Client: The target is bacterial demethylmenaquinone methyltransferase: MKQPFDTLANEYDSWYESPRGGNIFEAELKCLRRLCPDCRGRWLEVGVGTGRFASRMGIGEGLDPSPAMLALAAARGIKTYTGSAEELPFEADSFDGILIAFTLCFIAGSQKALAEAARVLKPGGRLLVGLVPAESPWGKHYQQKKENGHPIYSRADFLTVEKTVEMAEKGGFSLQKSASALFCPPRQAELAADDVRPGISKQAGFAAIMFVKPA

The starting minibinder is: METERERLERADRVARELVRLISEDGDGFSPLFMKGVFELAEEAVALAYRGEDEKLREVIEAFERAMREGN

Folding the sequences together gives this model.
Amino acid sequence: MKQPFDTLANEYDSWYESPRGGNIFEAELKCLRRLCPDCRGRWLEVGVGTGRFASRMGIGEGLDPSPAMLALAAARGIKTYTGSAEELPFEADSFDGILIAFTLCFIAGSQKALAEAARVLKPGGRLLVGLVPAESPWGKHYQQKKENGHPIYSRADFLTVEKTVEMAEKGGFSLQKSASALFCPPRQAELAADDVRPGISKQAGFAAIMFVKPA
Amino acid sequence: METERERLERADRVARELVRLISEDGDGFSPLFMKGVFELAEEAVALAYRGEDEKLREVIEAFERAMREGN
């Protein structure tokens, strides 16, 4: 007998099969995979949701506050943990890598979450962050909606790449490499696989940034 | 006195109604937008379970507006 939250989680997950949503997801995934083609070692996704990114990137473990989301992630073969990004239920120096995709803009204590990521990563471990840069056309579009009281975007704190790097550096990380995707205008995501470029661009609707914890 | 079954049935009805709204036009949405949609929907279902009718009404109205406005 399914709980009401299972109904919601199933619908959320099935949306990734939609034409436009799927195209956006594939572009973002390709961008992340450019920096982490086989995410070797013990990796955790913080904010794993239903496990679409983790499973496609070969990431074996995921944490999320939603048990209903985690049920779907577990069905994808991901070892799941219920918890928050601000208080990771792991010992220091446990993981070779951590993925945080989109989750930072929805976390009230994002600096605390980055400190927790640093704590549970091994020395030399890697942090991969995926975000919609606030300074991009996509980020400006969402920020304008937030300023107009949009009920979804009002819940997010959109970050620039510069601020994200600054926060990660305060958390003890160093920037290693980056990639960009979604150079199309907002709401137009029918782009081919060629829409991933090395480095950061003000015109890109998605940025992937790899950081490293010092050895 | 409200039973656990009644709480779950009310929450399930809200969940099914929200699913119907998402299904009607989700094609233009992004993963970022959908993450926000799911969080708002979870909040609504939790409010329905607890019987917090005034707050539920506010969240449902916000959800419906978000779906109409889209990305």

Consultant: Every structure and binding outcome here is a computed prediction, not a measurement.

Client: Would the binder lose grip with Val19Tyr and Met34Trp?

Consultant: Yes, its predicted grip loosens, so the starting design remains the reference. Val19 in helix 1 rests against target Thr7, Leu8 and Glu11, and Met34 in helix 2 against target Tyr12 and Trp15. The mutant cannot be placed reliably. Larger rings may crowd these sites, but either substitution could be responsible.

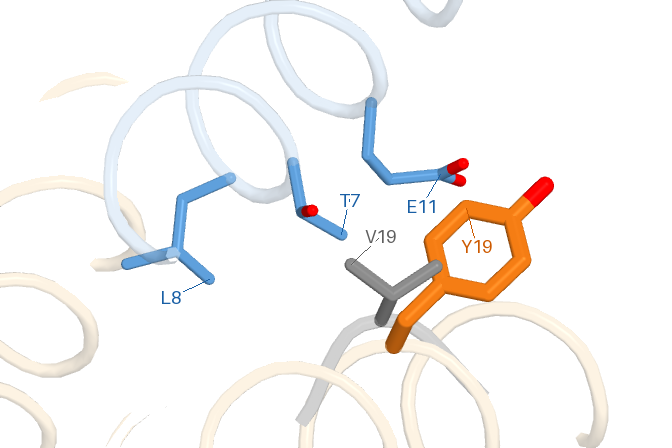
Val19Tyr overlaid on the earlier pose, with the old side chain gray, the new orange, and target Thr7, Leu8 and Glu11 blue. Each close-up shows one of several predicted models, with close polar atoms joined by dashes; the description keeps to bonds found in a majority of the models.

Client: Do Asp12Val and Leu32Tyr sacrifice binding strength?

Consultant: No, predicted strength is preserved, and the reference stays. In helix 1, Val12 meets target Pro4, which aspartate only grazes. In helix 2, Tyr32 keeps leucine's aromatic neighbors, target Phe102, Phe106, Tyr142 and Phe158, adding Cys105 and a hydrogen bond to Val132's backbone. The cost of burying a hydroxyl may offset that bond.

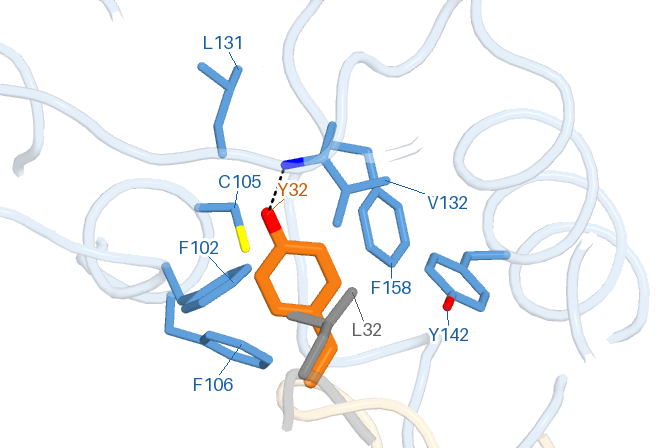
Leu32Tyr among target Phe102, Phe106, Val132, Tyr142 and Phe158.

Client: Does Ser23His improve recognition of the target?

Consultant: No, modelled recognition is essentially unaffected, so serine stays. Either side chain hydrogen-bonds from helix 1 to target Glu11. Histidine also lies against it, while binder Val19 loses target Thr7 and Leu8.

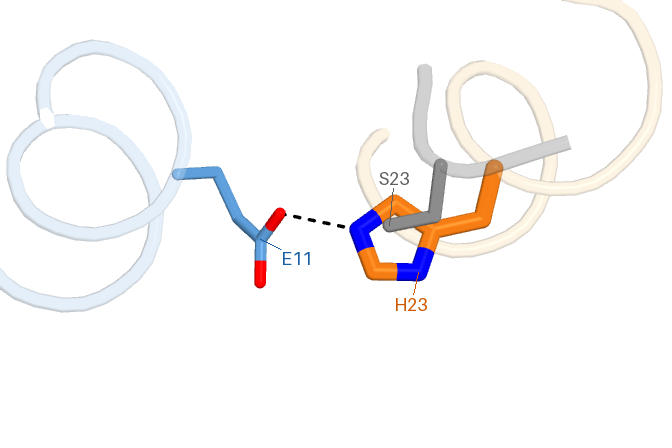
Ser23His beside target Glu11.

Client: Would Ala11Glu with Leu40Phe loosen the grip?

Consultant: Yes, the computed grip loosens, and neither is kept. Ala11 in helix 1 touches target Pro4, and Leu40 in helix 2 touches target Ile152. Charge or bulk may suit these nonpolar contacts poorly, but without a trustworthy mutant pose the cause is unresolved.

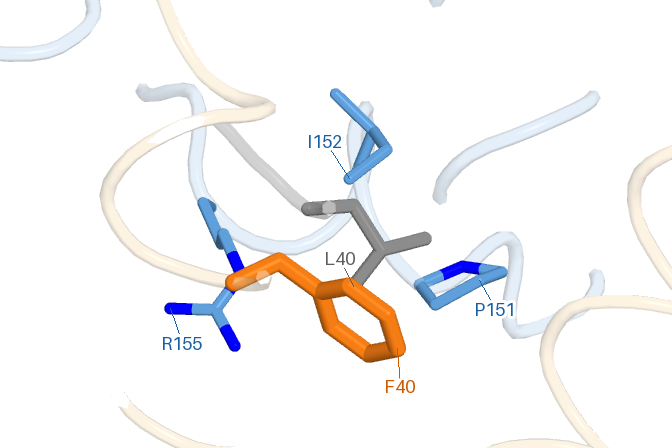
Leu40Phe near target Pro151, Ile152 and Arg155.

Client: Do Gly36Ile and Gly70Met cost binding strength?

Consultant: No, expected strength holds level, leaving the reference unchanged. Ile36 in helix 2 reaches target Phe106, Ile152, Tyr153 and Arg155, where glycine offers little. Position 70 in the tail remains peripheral, but its neighbors lose target His141 and His150, possibly cancelling a gain.

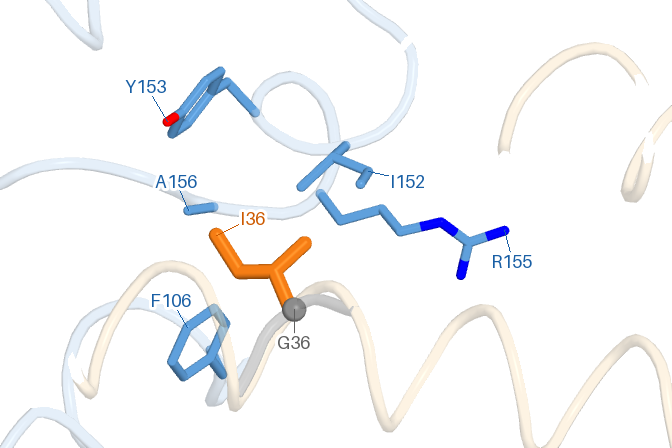
Gly36Ile facing target Phe106, Ile152, Tyr153 and Arg155.

Client: Does Phe33Tyr confer better recognition?

Consultant: No, predicted recognition is about the same, and it is not adopted. This helix 2 ring keeps target Ile152 and Tyr153 but loses His150, and the added hydroxyl finds no hydrogen bond with the target.

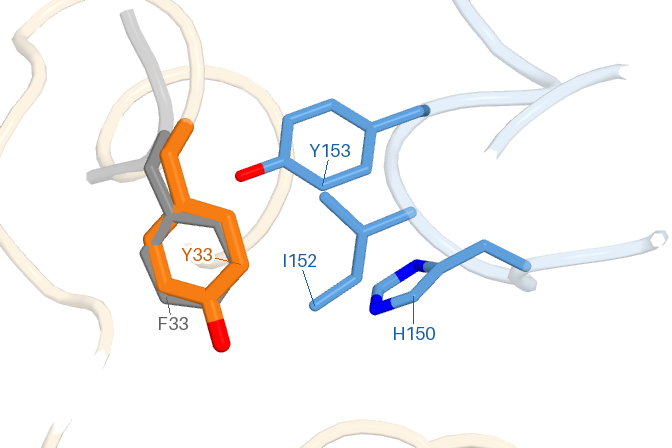
Phe33Tyr beside target His150, Ile152 and Tyr153.

Client: Would a Val45Leu mutant lose grip?

Consultant: No, its modelled grip is much the same, so valine remains. Both helix 2 side chains cover target Pro4, Phe5 and Leu8; the extra carbon reaches no new partner.

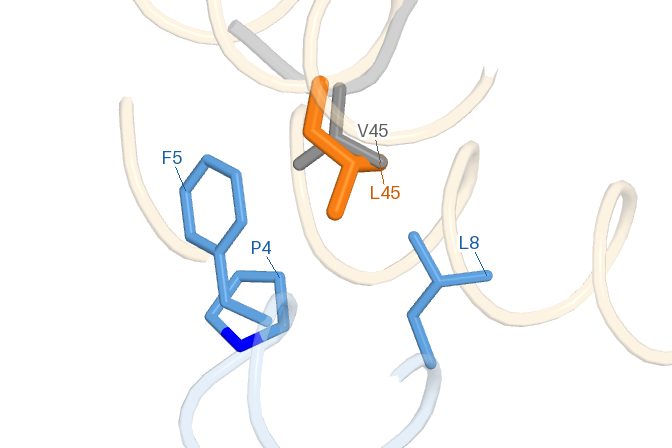
Val45Leu against target Pro4, Phe5 and Leu8.

Client: Do Ile22Val, Gly28Asp and Asn71Asp sacrifice strength?

Consultant: No, predicted strength improves, making this mutant the reference. The shorter Val22 largely withdraws from target Glu11. Asp28, ending helix 1, gains a backbone hydrogen bond to target Arg20. Terminal Asp71 keeps bonds to target Lys145, Tyr153 and Arg187 but loses His141. Negative charge plausibly suits these basic surroundings, though no single substitution can take the credit.

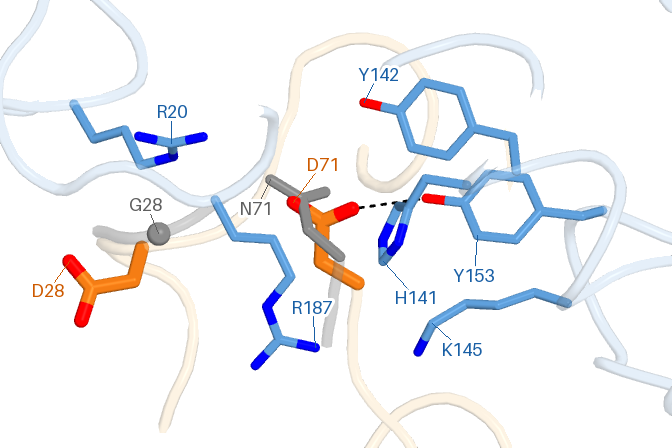
Asn71Asp and Gly28Asp with target Arg20, His141, Lys145, Tyr153 and Arg187.

Client: Does Ser23Asn sharpen recognition?

Consultant: No, computed recognition hardly moves, and the reference stands. Asparagine gives up serine's hydrogen bond to target Glu11. That bond may be dispensable, although a new salt bridge from binder Asp71 to target Arg20 could compensate.

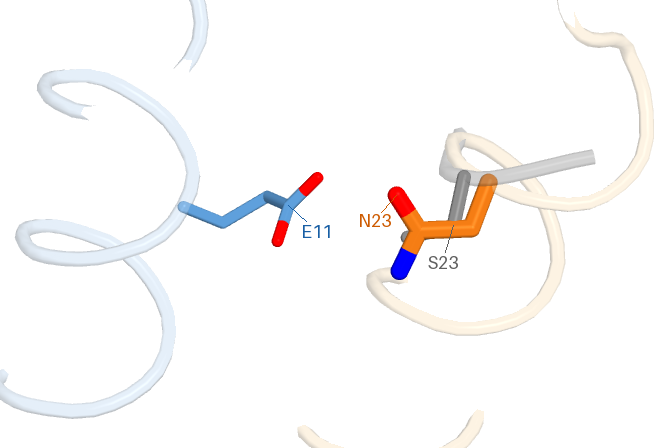
Ser23Asn near target Glu11.

Client: With Val22Ile and Phe33Met, would the grip slip?

Consultant: No, it is predicted to tighten, and this becomes the reference. Restored Ile22 again leans on target Glu11, while Met33 keeps phenylalanine's partners, target His150, Ile152 and Tyr153. Nearby, binder Ser30 switches its hydrogen bond from target Tyr142 to Tyr153. Flexible methionine may fit better, but its effect cannot be separated from isoleucine's.

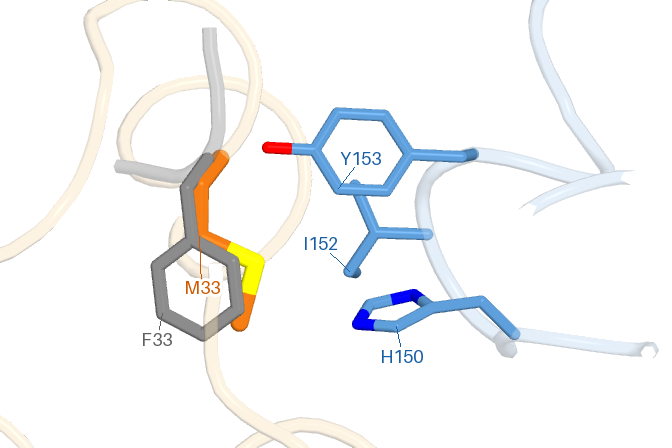
Phe33Met against target His150, Ile152 and Tyr153.

Client: Is strength sacrificed with Ile22Asn and Ser30Ile?

Consultant: Yes, predicted strength falls sharply, so both are dropped. Asn22 keeps contact with target Glu11 and adds a hydrogen bond. In the loop before helix 2, Ile30 touches target Ile24 and Tyr142 but forfeits serine's bond to Tyr153, and binder Leu32 loses target Tyr142. The loop substitution is a suspect, though not isolated here.

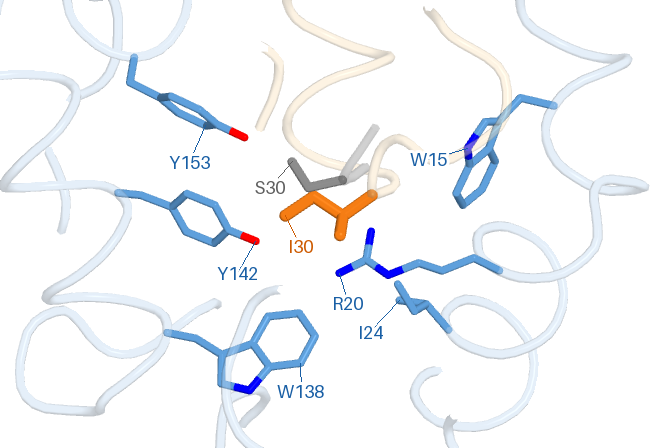
Ser30Ile among target Ile24, Tyr142 and Tyr153.

Client: Does Ser30Met alone improve recognition?

Consultant: No, modelled recognition worsens greatly, and serine stays. Methionine contacts target Ile24, Trp138 and Tyr142, yet also lacks the bond to Tyr153. Both replacements suggest that this site needs a small polar residue more than added hydrophobic contact.

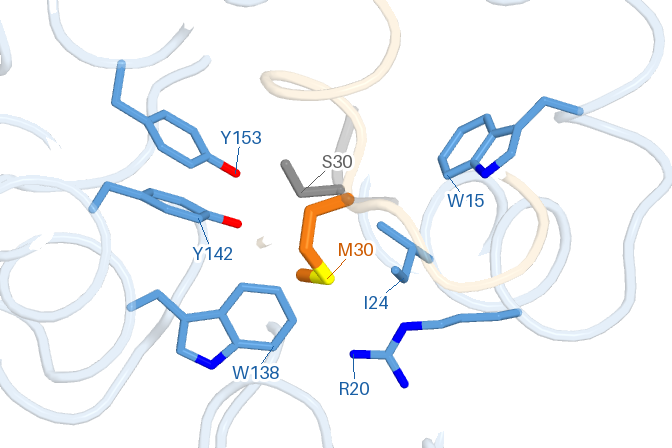
Ser30Met among target Ile24, Trp138, Tyr142 and Tyr153.

Client: Would Phe38Trp weaken the grip?

Consultant: Yes, the expected grip loosens severely, so phenylalanine remains. From helix 2, Phe38 nestles among target Leu8, Ala9, Tyr12 and Met69. Tryptophan loses target Ala9, and binder Leu32 loses target Phe158. The larger ring probably seats poorly and disturbs the helix's fit.

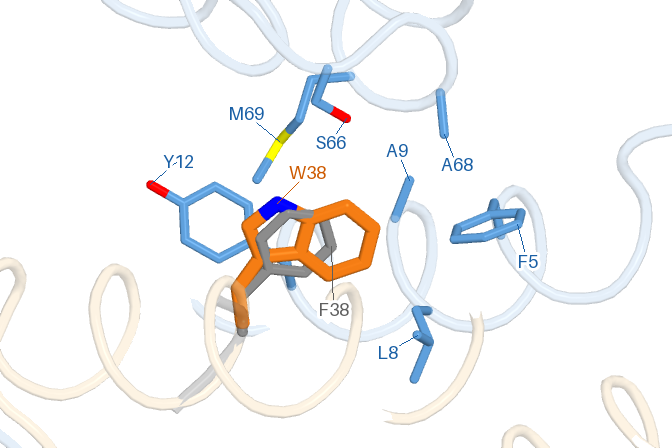
Phe38Trp with target Leu8, Ala9, Tyr12 and Met69.

Client: Does Lys35Leu give up binding strength?

Consultant: No, computed strength improves, and leucine joins the reference. Lysine in helix 2 contacts target Phe106; leucine spans both Phe106 and Tyr12, while binder Leu32 gains target Cys105. An uncharged, hydrophobic side chain likely suits this aromatic patch better.

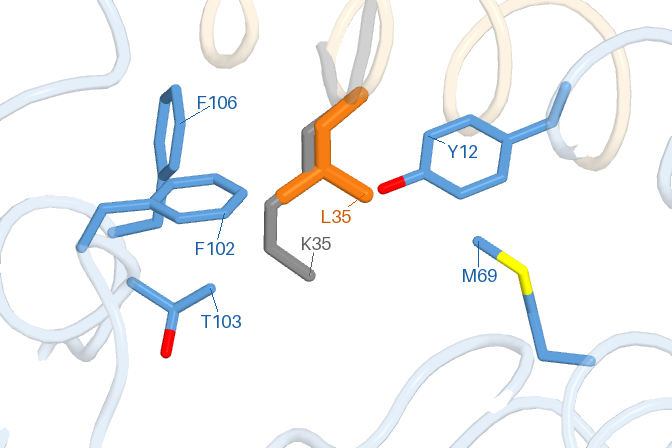
Lys35Leu with target Tyr12, Phe102 and Phe106.

Client: Do Met34Leu and Glu42Ile confer improved recognition?

Consultant: No, predicted recognition worsens, so neither helix 2 substitution is kept. Leu34 retains target Tyr12 and Trp15 and adds Tyr16. Ile42 keeps target Phe5 and adds Leu8, Ala68 and Met69, but loses glutamate's hydrogen bond to Ser66. Binder Leu35 and Phe38 also lose target Tyr12 and Ala9, respectively. These losses may outweigh the additions, with either substitution to blame.

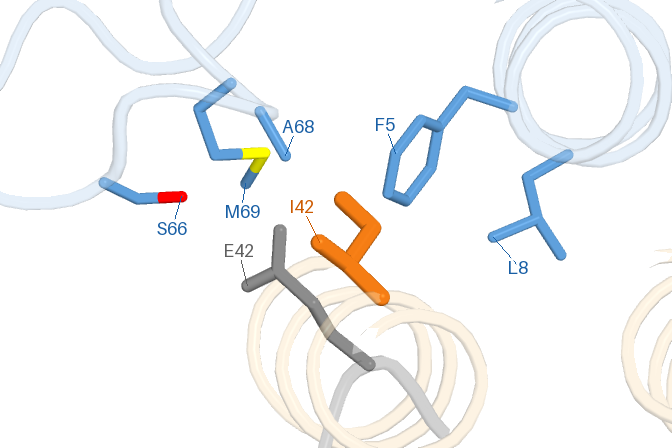
Glu42Ile near target Phe5, Leu8, Ser66, Ala68 and Met69.

Client: Which design is best overall?

Consultant: The one carrying Gly28Asp, Phe33Met, Lys35Leu and Asn71Asp, with a confidently modelled interface and predicted binding far better than at the start: METERERLERADRVARELVRLISEDGDDFSPLMMLGVFELAEEAVALAYRGEDEKLREVIEAFERAMREGD

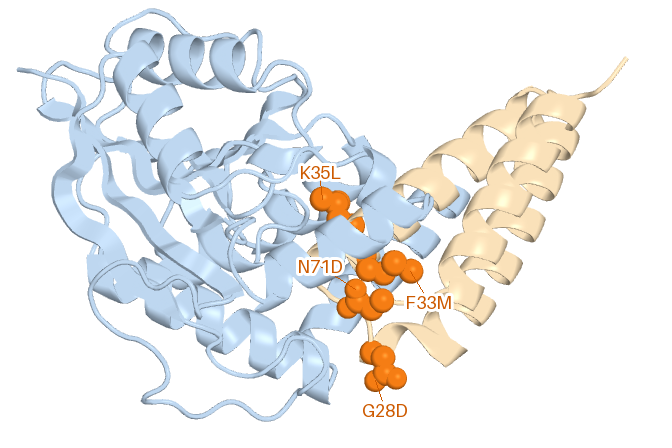
The final complex, with the target pale blue, the binder pale orange and side chains differing from the start as orange spheres.

Client: What does this target want from a binder?

Consultant: The predictions favor a closely fitted hydrophobic face on helix 2. Binder Pro31, Leu32, Met34, Leu35 and Phe38 cover the aromatic surface around target Tyr12, Trp15, Phe102 and Phe106, while binder Met33, Val37 and Leu40 meet target Ile152. Modest nonpolar residues at binder positions 11, 15, 19 and 45 line the target's first helix.

They also favor small, polar Ser30 in the binder loop and, less certainly, aspartates at 28 and 71 near target Arg20, Lys145 and Arg187. Binder position 23 tolerates other polar residues. They argue against bulky hydrophobics at 30 and tryptophan at 38, and paired substitutions suggest caution about enlarging 19, 34 or 40, charging 11, or removing the polar group at 42. Extra contacts alone do not ensure better predicted binding.